# A helical minibinder against a DUF1638 protein

The binder covered a largely helical surface of the DUF1638 domain-containing protein from Desulfitobacterium, where aromatic and aliphatic side chains lay among charged ones, bordered by loops and a short stretch of strand. The binder itself had 64 residues arranged in three helices.

Target sequence: MHTNPNGLVIACKVLKDQLEVLGDLPYETIYLEQGLHRTPKLLTEEIQGVIDKNPHYNLIILGYGLCSRAVIGLRARPHQTMIIPRIDDCIGLSLGERAKYFEQFKLYPGTYYFTKGWTEVGEDPLKEYKRTVEKYDEETAEWTIRSLLANYVRTVYIKTSELDDKLAVDYIKEFARFFNLRYEEMTGSLDYLQKLIFGPWDKDFIVVKGEALTDERFASPNL

Starting binder sequence: SERRRRSRRLMRKVIAAYRDRLEESGGDQVDEARAFEARLNGDGDVTEQELVDILQAWFRAMRQ

All structures and effects were computed rather than measured, with each effect judged by comparing how favorably the predicted interfaces were rated. Each candidate was made from the current lead, the best design up to that point, beginning with the starting binder.

## The face around target Trp143 and Tyr136

Glu48Trp/Val52Ser was predicted to impair binding. Both original residues sat in the binder's third helix and rested against target Trp143. The new tryptophan still reached that ring, but the small, polar serine only grazed it, and binder Leu10 lost its contact with it too. Thinner nonpolar cover over Trp143 was a plausible cause, although neither mutation was tested alone.

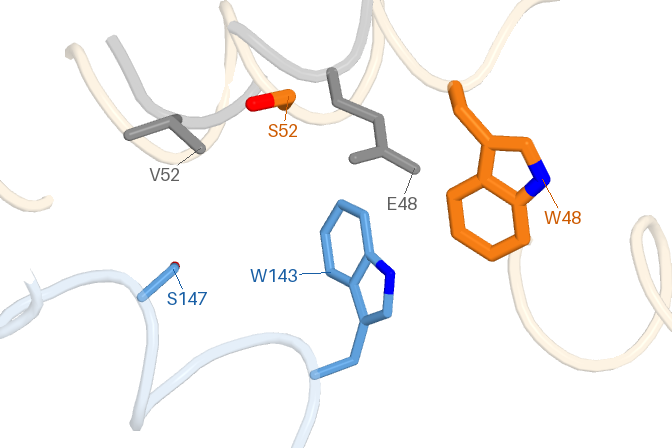
Glu48Trp/Val52Ser is shown beside target Trp143 and Ser147, with old side chains in gray, new ones in orange and target residues in blue. The close-ups each come from a single predicted structure, whose polar contacts are dashed; the text counts only contacts that most of the models share.

For Leu10Glu/Phe59Met, predicted affinity was lower. Leu10, in the binder's first helix, had lain against target Glu139 and Trp143, whereas glutamate gave up that packing and put a negative charge near Glu139. In the third helix, methionine kept the contacts of Phe59 with target Glu128 and Leu148 but not Thr144. Charge repulsion or looser packing may have outweighed new contacts from binder Met11 to target Trp143 and from the binder's Gln64 backbone to target Tyr152.

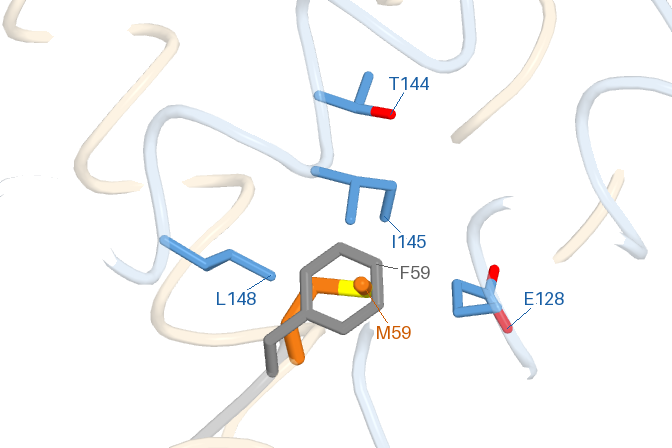
Phe59Met is shown with target Glu128, Thr144, Ile145 and Leu148.

Val14His/Phe59Leu brought a large predicted loss. Binder Val14 had fitted against target Thr140 and Trp143, where a larger, more polar histidine might be hard to accommodate, and leucine removed the aromatic ring at position 59. The candidate could not be placed reliably on the target, so no new contacts were available to test either explanation.

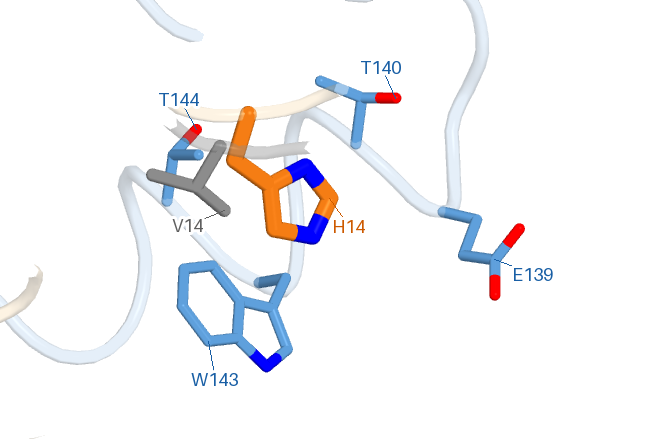
Val14His is shown with target Glu139, Thr140, Trp143 and Thr144.

The Ala17Gly candidate was expected to be a weaker binder. In the first helix, Ala17 had both leaned on target Tyr136 and made a backbone hydrogen bond to it. Glycine kept only the hydrogen bond. Even a methyl group appeared useful against this ring, though glycine's tendency to loosen helices could also have contributed.

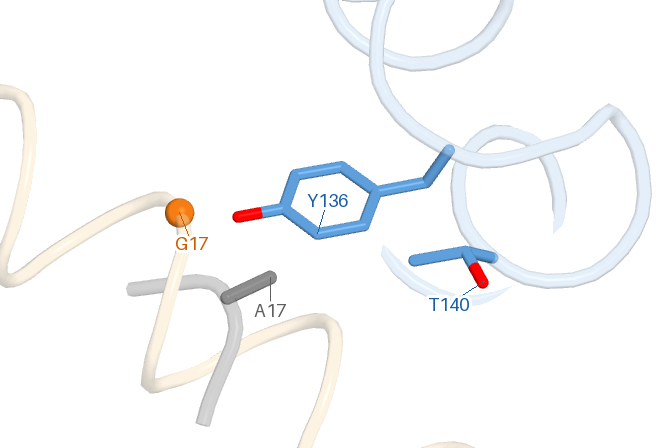
Ala17Gly is shown beside target Tyr136 and Thr140.

Leu51Tyr was predicted to impair binding severely. Like the leucine it replaced in the third helix, tyrosine touched target Trp143, and it added a hydrogen bond to that residue. However, binder Glu48, Val52 and Leu55 all lost their packing against Trp143. The bulkier side chain seemed to displace its neighbors from the tryptophan, a cost that new contacts from binder Val14 and Arg21 did not offset.

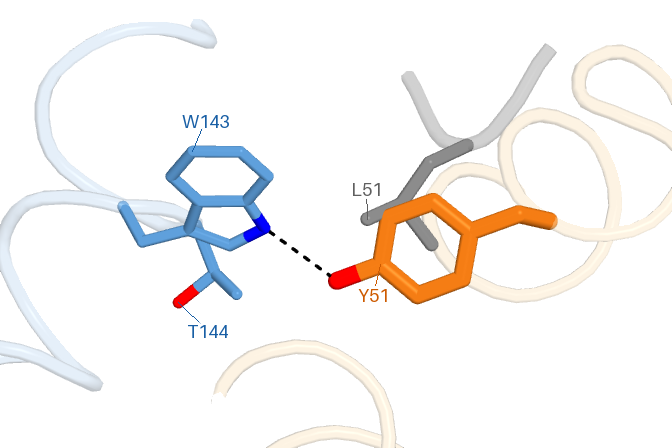
Leu51Tyr is shown with target Trp143 and Thr144.

## The charged region around target Arg38 and Glu128

Arg21His left predicted affinity about the same. In the binder's first helix, Arg21 had formed a salt bridge with target Glu128 and touched Tyr136, but it also lay near the target's positive Arg38 and Arg131. Histidine gave up both the attraction and the repulsion and settled against target Arg38, so the effects may have cancelled. The mutation was not kept.

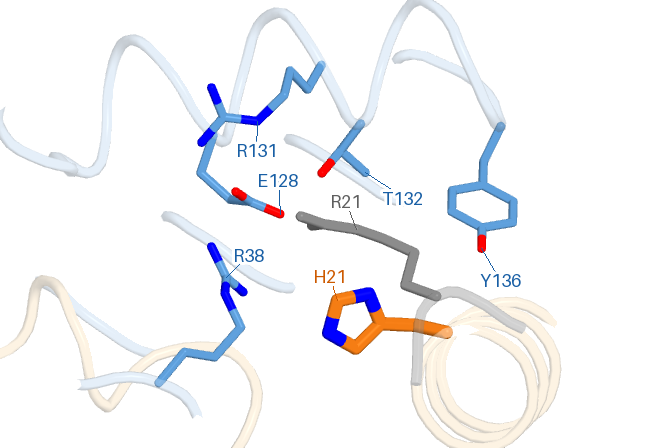
Arg21His is shown among target Arg38, Glu128, Arg131, Thr132 and Tyr136.

With Gly27Gln, predicted binding was essentially unchanged. The glycine, in the loop after the binder's first helix, had only brushed target Thr39, while glutamine lay against it. This added contact brought no evident benefit, and the starting binder remained the current lead.

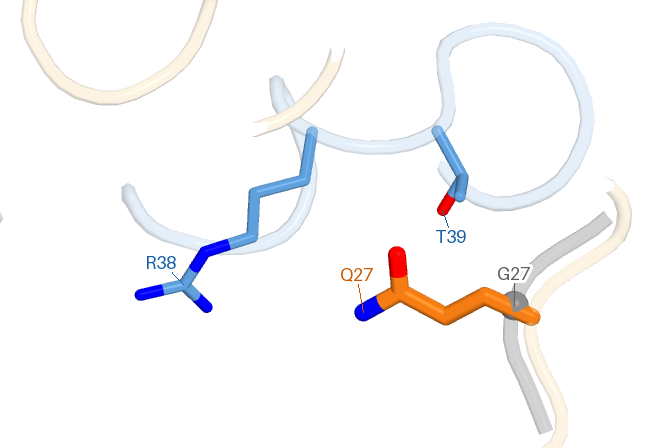
Gly27Gln is shown near target Arg38 and Thr39.

Predicted affinity for Arg21Ala/Arg60Ser was far lower. Alanine could not form the salt bridge to target Glu128, and serine replaced a third-helix arginine that had scarcely reached target Ser68. No dependable binding arrangement emerged, leaving the cause unresolved. Since histidine at position 21 had been tolerated without the salt bridge, its removal alone was an unlikely explanation.

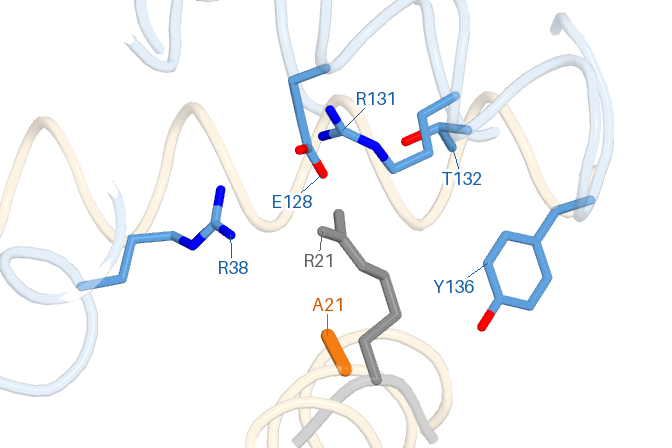
Arg21Ala, with the variant laid onto the earlier design's pose, is shown among target Arg38, Glu128, Arg131, Thr132 and Tyr136.

Asp20Glu/Leu51Ser gave a predicted loss. In the first helix, glutamate preserved aspartate's salt bridge with target Lys135 and hydrogen bond to Tyr136. Serine at position 51, by contrast, hardly reached target Trp143. Although binder Met11 gained contact with that ring, removing the leucine was the likelier cause.

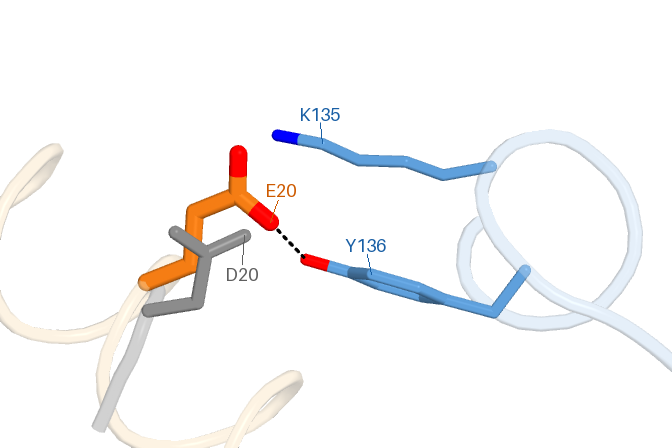
Asp20Glu is shown with target Lys135 and Tyr136.

Arg21Gln/Met62Arg was predicted to improve binding. Neutral Gln21 made only glancing contacts and removed a positive charge from beside target Arg38 and Arg131. Near the end of the third helix, Arg62 lost methionine's backbone hydrogen bond to target Tyr112 but took over the salt bridge with Glu128. It still lay against target Arg38, now as a like charge. Relocating the arginine may have suited this mixed-charge region, although neither mutation could be credited separately. This candidate became the current lead.

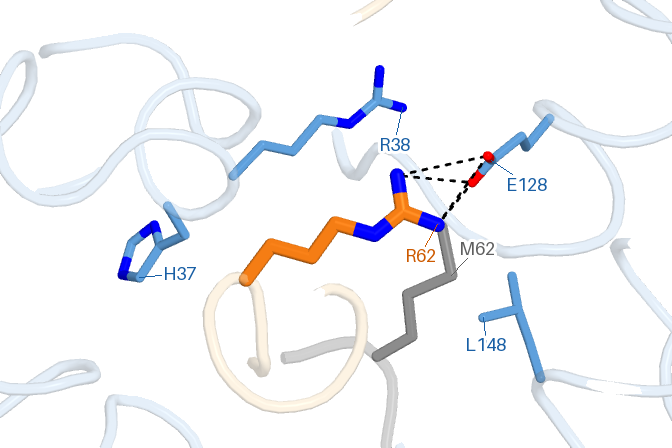
Met62Arg, with the old binder laid onto the new pose, is shown with target His37, Arg38, Glu128 and Leu148.

## The binder's helices and the surface from target Tyr136 to Tyr152

The Phe59Ile candidate was expected to be a much weaker binder. In the current lead, Phe59 nestled among target Tyr112, Pro125, Leu148, Leu149 and Tyr152. Isoleucine reached only Leu148, and the salt bridge from binder Asp20 to target Lys135 also disappeared. Being hydrophobic was apparently not enough, as the shorter, branched side chain lacked the ring's breadth.

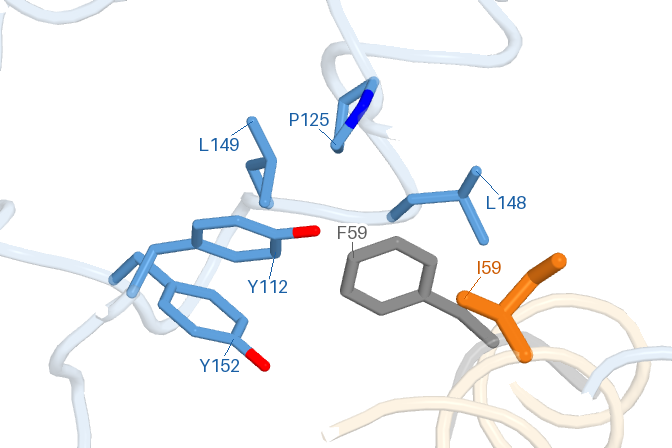
Phe59Ile is shown among target Tyr112, Pro125, Leu148, Leu149 and Tyr152.

Glu48Gln/Val52Tyr produced a large predicted loss. Both positions still touched target Trp143, and position 52 still touched Ser147, while binder Val14 moved from target Thr140 to Thr144. These modest differences did not explain the size of the effect. Crowding by tyrosine and removal of the glutamate's charge both remained possibilities.

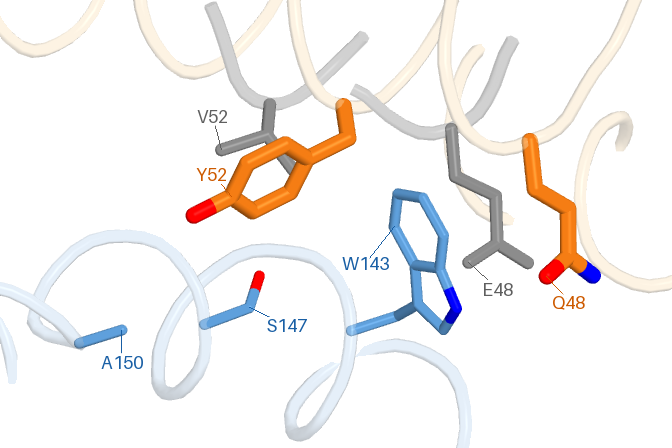
Glu48Gln/Val52Tyr is shown with target Trp143, Ser147 and Ala150.

With Val30Ala, predicted affinity was higher. Neither residue at this second-helix position made a consistent contact with the target, but the binder shifted on the surface. Binder Tyr18 gained packing and a hydrogen bond with target Glu128, and binder Leu10 replaced Val14 against target Thr140. The salt bridges from binder Lys13 to target Glu139 and from binder Asp20 to target Lys135 were lost. The effect was probably indirect, perhaps through how the helices settled together. Val30Ala joined Arg21Gln/Met62Arg in the current lead.

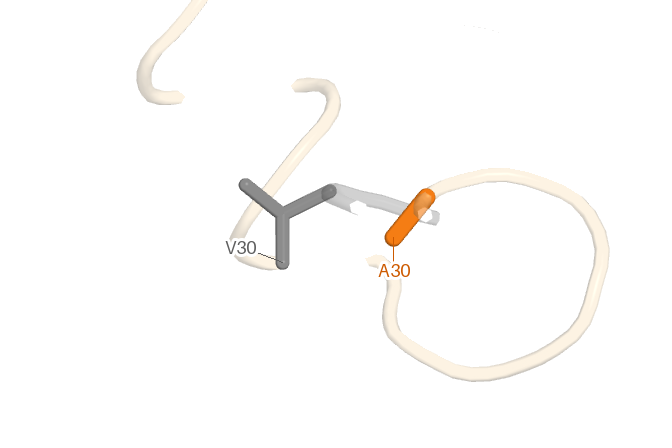
Val30Ala is shown with the old binder laid onto the new pose and no target residue close enough to be drawn.

Val52Ala/Arg62Met was predicted to impair binding. Binder Val52 had covered target Trp143 and Ser147, whereas alanine only skimmed Trp143. Arg62, which by then lay against target Arg38 and Pro40 with a backbone hydrogen bond to Ser68, gave way to a methionine that contacted target Tyr112, Glu123, Asp124, Pro125 and Glu128. Binder Arg63 also lost its contacts with target Asp89 and Tyr101, and binder Glu24 its hydrogen bond to target Lys41. Either reduced cover on Trp143 or these rearrangements could have been responsible.

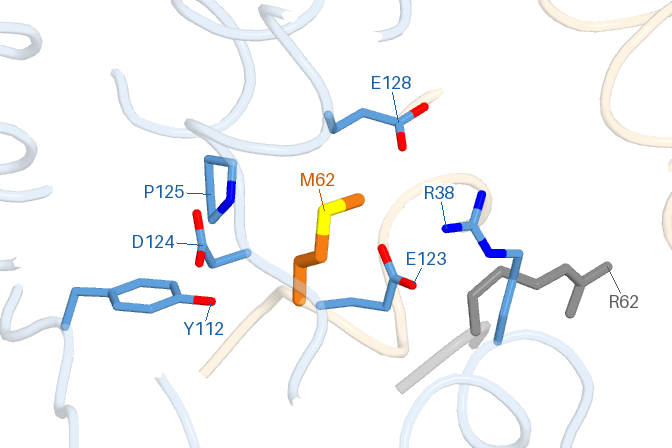
Arg62Met, with the old binder laid onto the new pose, is shown with target Arg38, Tyr112, Glu123, Asp124, Pro125 and Glu128.

Ala17Leu/Glu23Gln made little difference to predicted binding. Leucine kept alanine's contact with target Tyr136 and extended to Thr132, while position 23, also in the first helix, only grazed target Lys41 before and after. Together with the glycine result, this suggested that position 17 benefited from a nonpolar side chain but gained little from extra size. Neither mutation was carried forward.

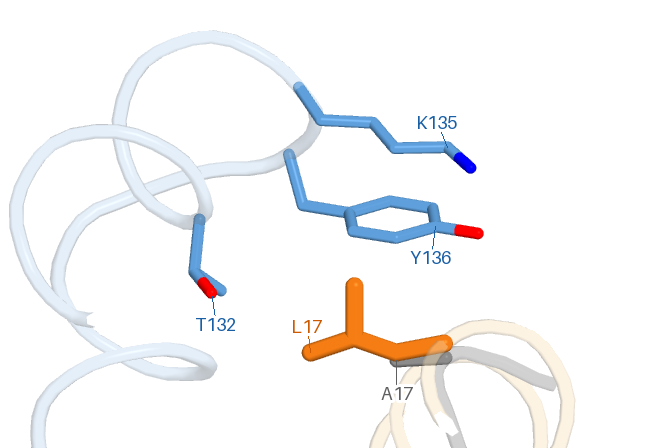
Ala17Leu is shown beside target Thr132, Lys135 and Tyr136.

Gln56Arg resulted in a predicted loss. At this third-helix position, both side chains hydrogen-bonded to the backbone of target Ser147. The differences lay farther away: binder Glu24 lost its hydrogen bond to the backbone of target Lys41 while gaining contact with target Leu42, and binder Arg62 lost its backbone bond to target Ser68. The longer, charged side chain may have disturbed the fit elsewhere, but its own contacts offered no explanation.

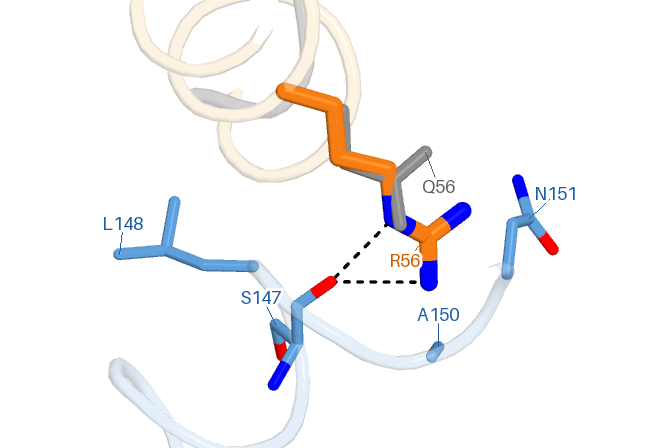
Gln56Arg is shown with target Ser147, Leu148, Ala150 and Asn151.

For Phe59Glu, predicted affinity was much lower. The ring had rested on target Leu148, Leu149 and Tyr152, whereas glutamate retained only Leu148 and brought its negative charge close to target Glu128. The binder shifted, separating its Tyr18 from target Glu128 and its Leu10 from target Thr140. A carboxylate was probably doubly unsuitable here, being costly to bury among nonpolar groups and repelled by the nearby acid.

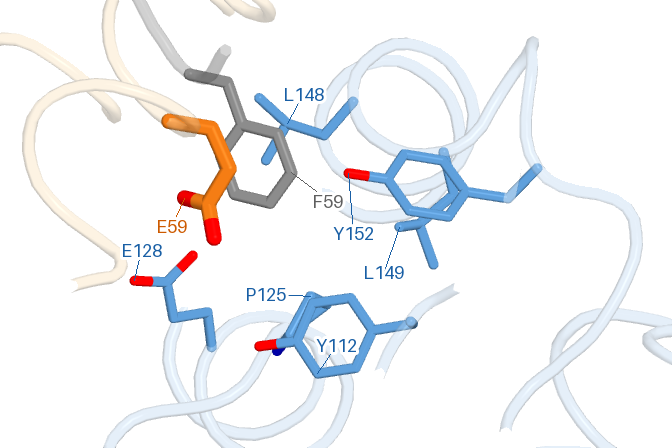
Phe59Glu is shown among target Tyr112, Pro125, Glu128, Leu148, Leu149 and Tyr152.

## The whole interface

The best design carried Arg21Gln/Val30Ala/Met62Arg. It was expected to be a much stronger binder than the starting sequence, and its interface was predicted with confidence.

Final binder sequence: SERRRRSRRLMRKVIAAYRDQLEESGGDQADEARAFEARLNGDGDVTEQELVDILQAWFRARRQ

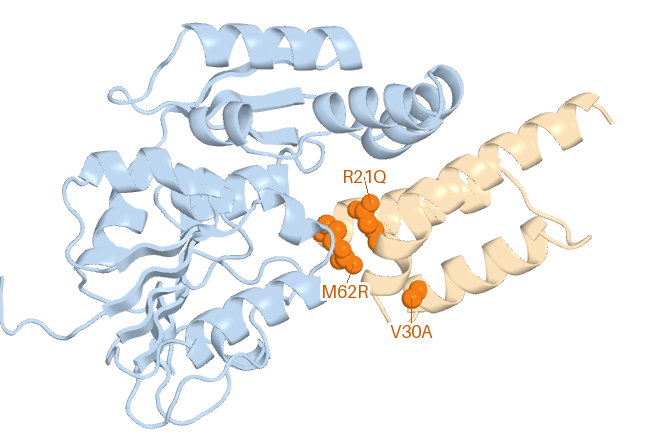
The final complex is shown with the target in pale blue, the binder in pale orange and the side chains that differ from the start as orange spheres.

The predictions favored a close fit over two nonpolar regions. Target Trp143 was surrounded by binder Leu10, Val14, Leu51 and Val52, with Glu48 adding a hydrogen bond. Medium-sized aliphatic side chains appeared to suit this region, since candidates with either smaller residues or tyrosine at position 51 or 52 all fared worse, though only Leu51Tyr was tested alone. Target Leu148, Leu149 and Tyr152 favored the aromatic ring of binder Phe59. A nonpolar side chain at binder position 17 also appeared useful against target Tyr136, and alanine sufficed.

Around these regions, the favored design placed polar partners. Binder Arg6 and Lys13 paired with target Glu139 and Asp137, binder Tyr18 bonded to target Glu128, and binder Glu24 and Gln56 bonded to the target's backbone. At the binder's tail, Arg63 formed a salt bridge with target Asp88, and Gln64 lay among target Ile91, Tyr112, Tyr113 and Trp118. The predictions also favored neutral Gln21 together with Arg62, and alanine at position 30, away from the interface. They argued against glycine at position 17, arginine at 56, isoleucine or an acid at 59, probably an acid at 10, and any added contact that cost the surrounding packing on target Trp143.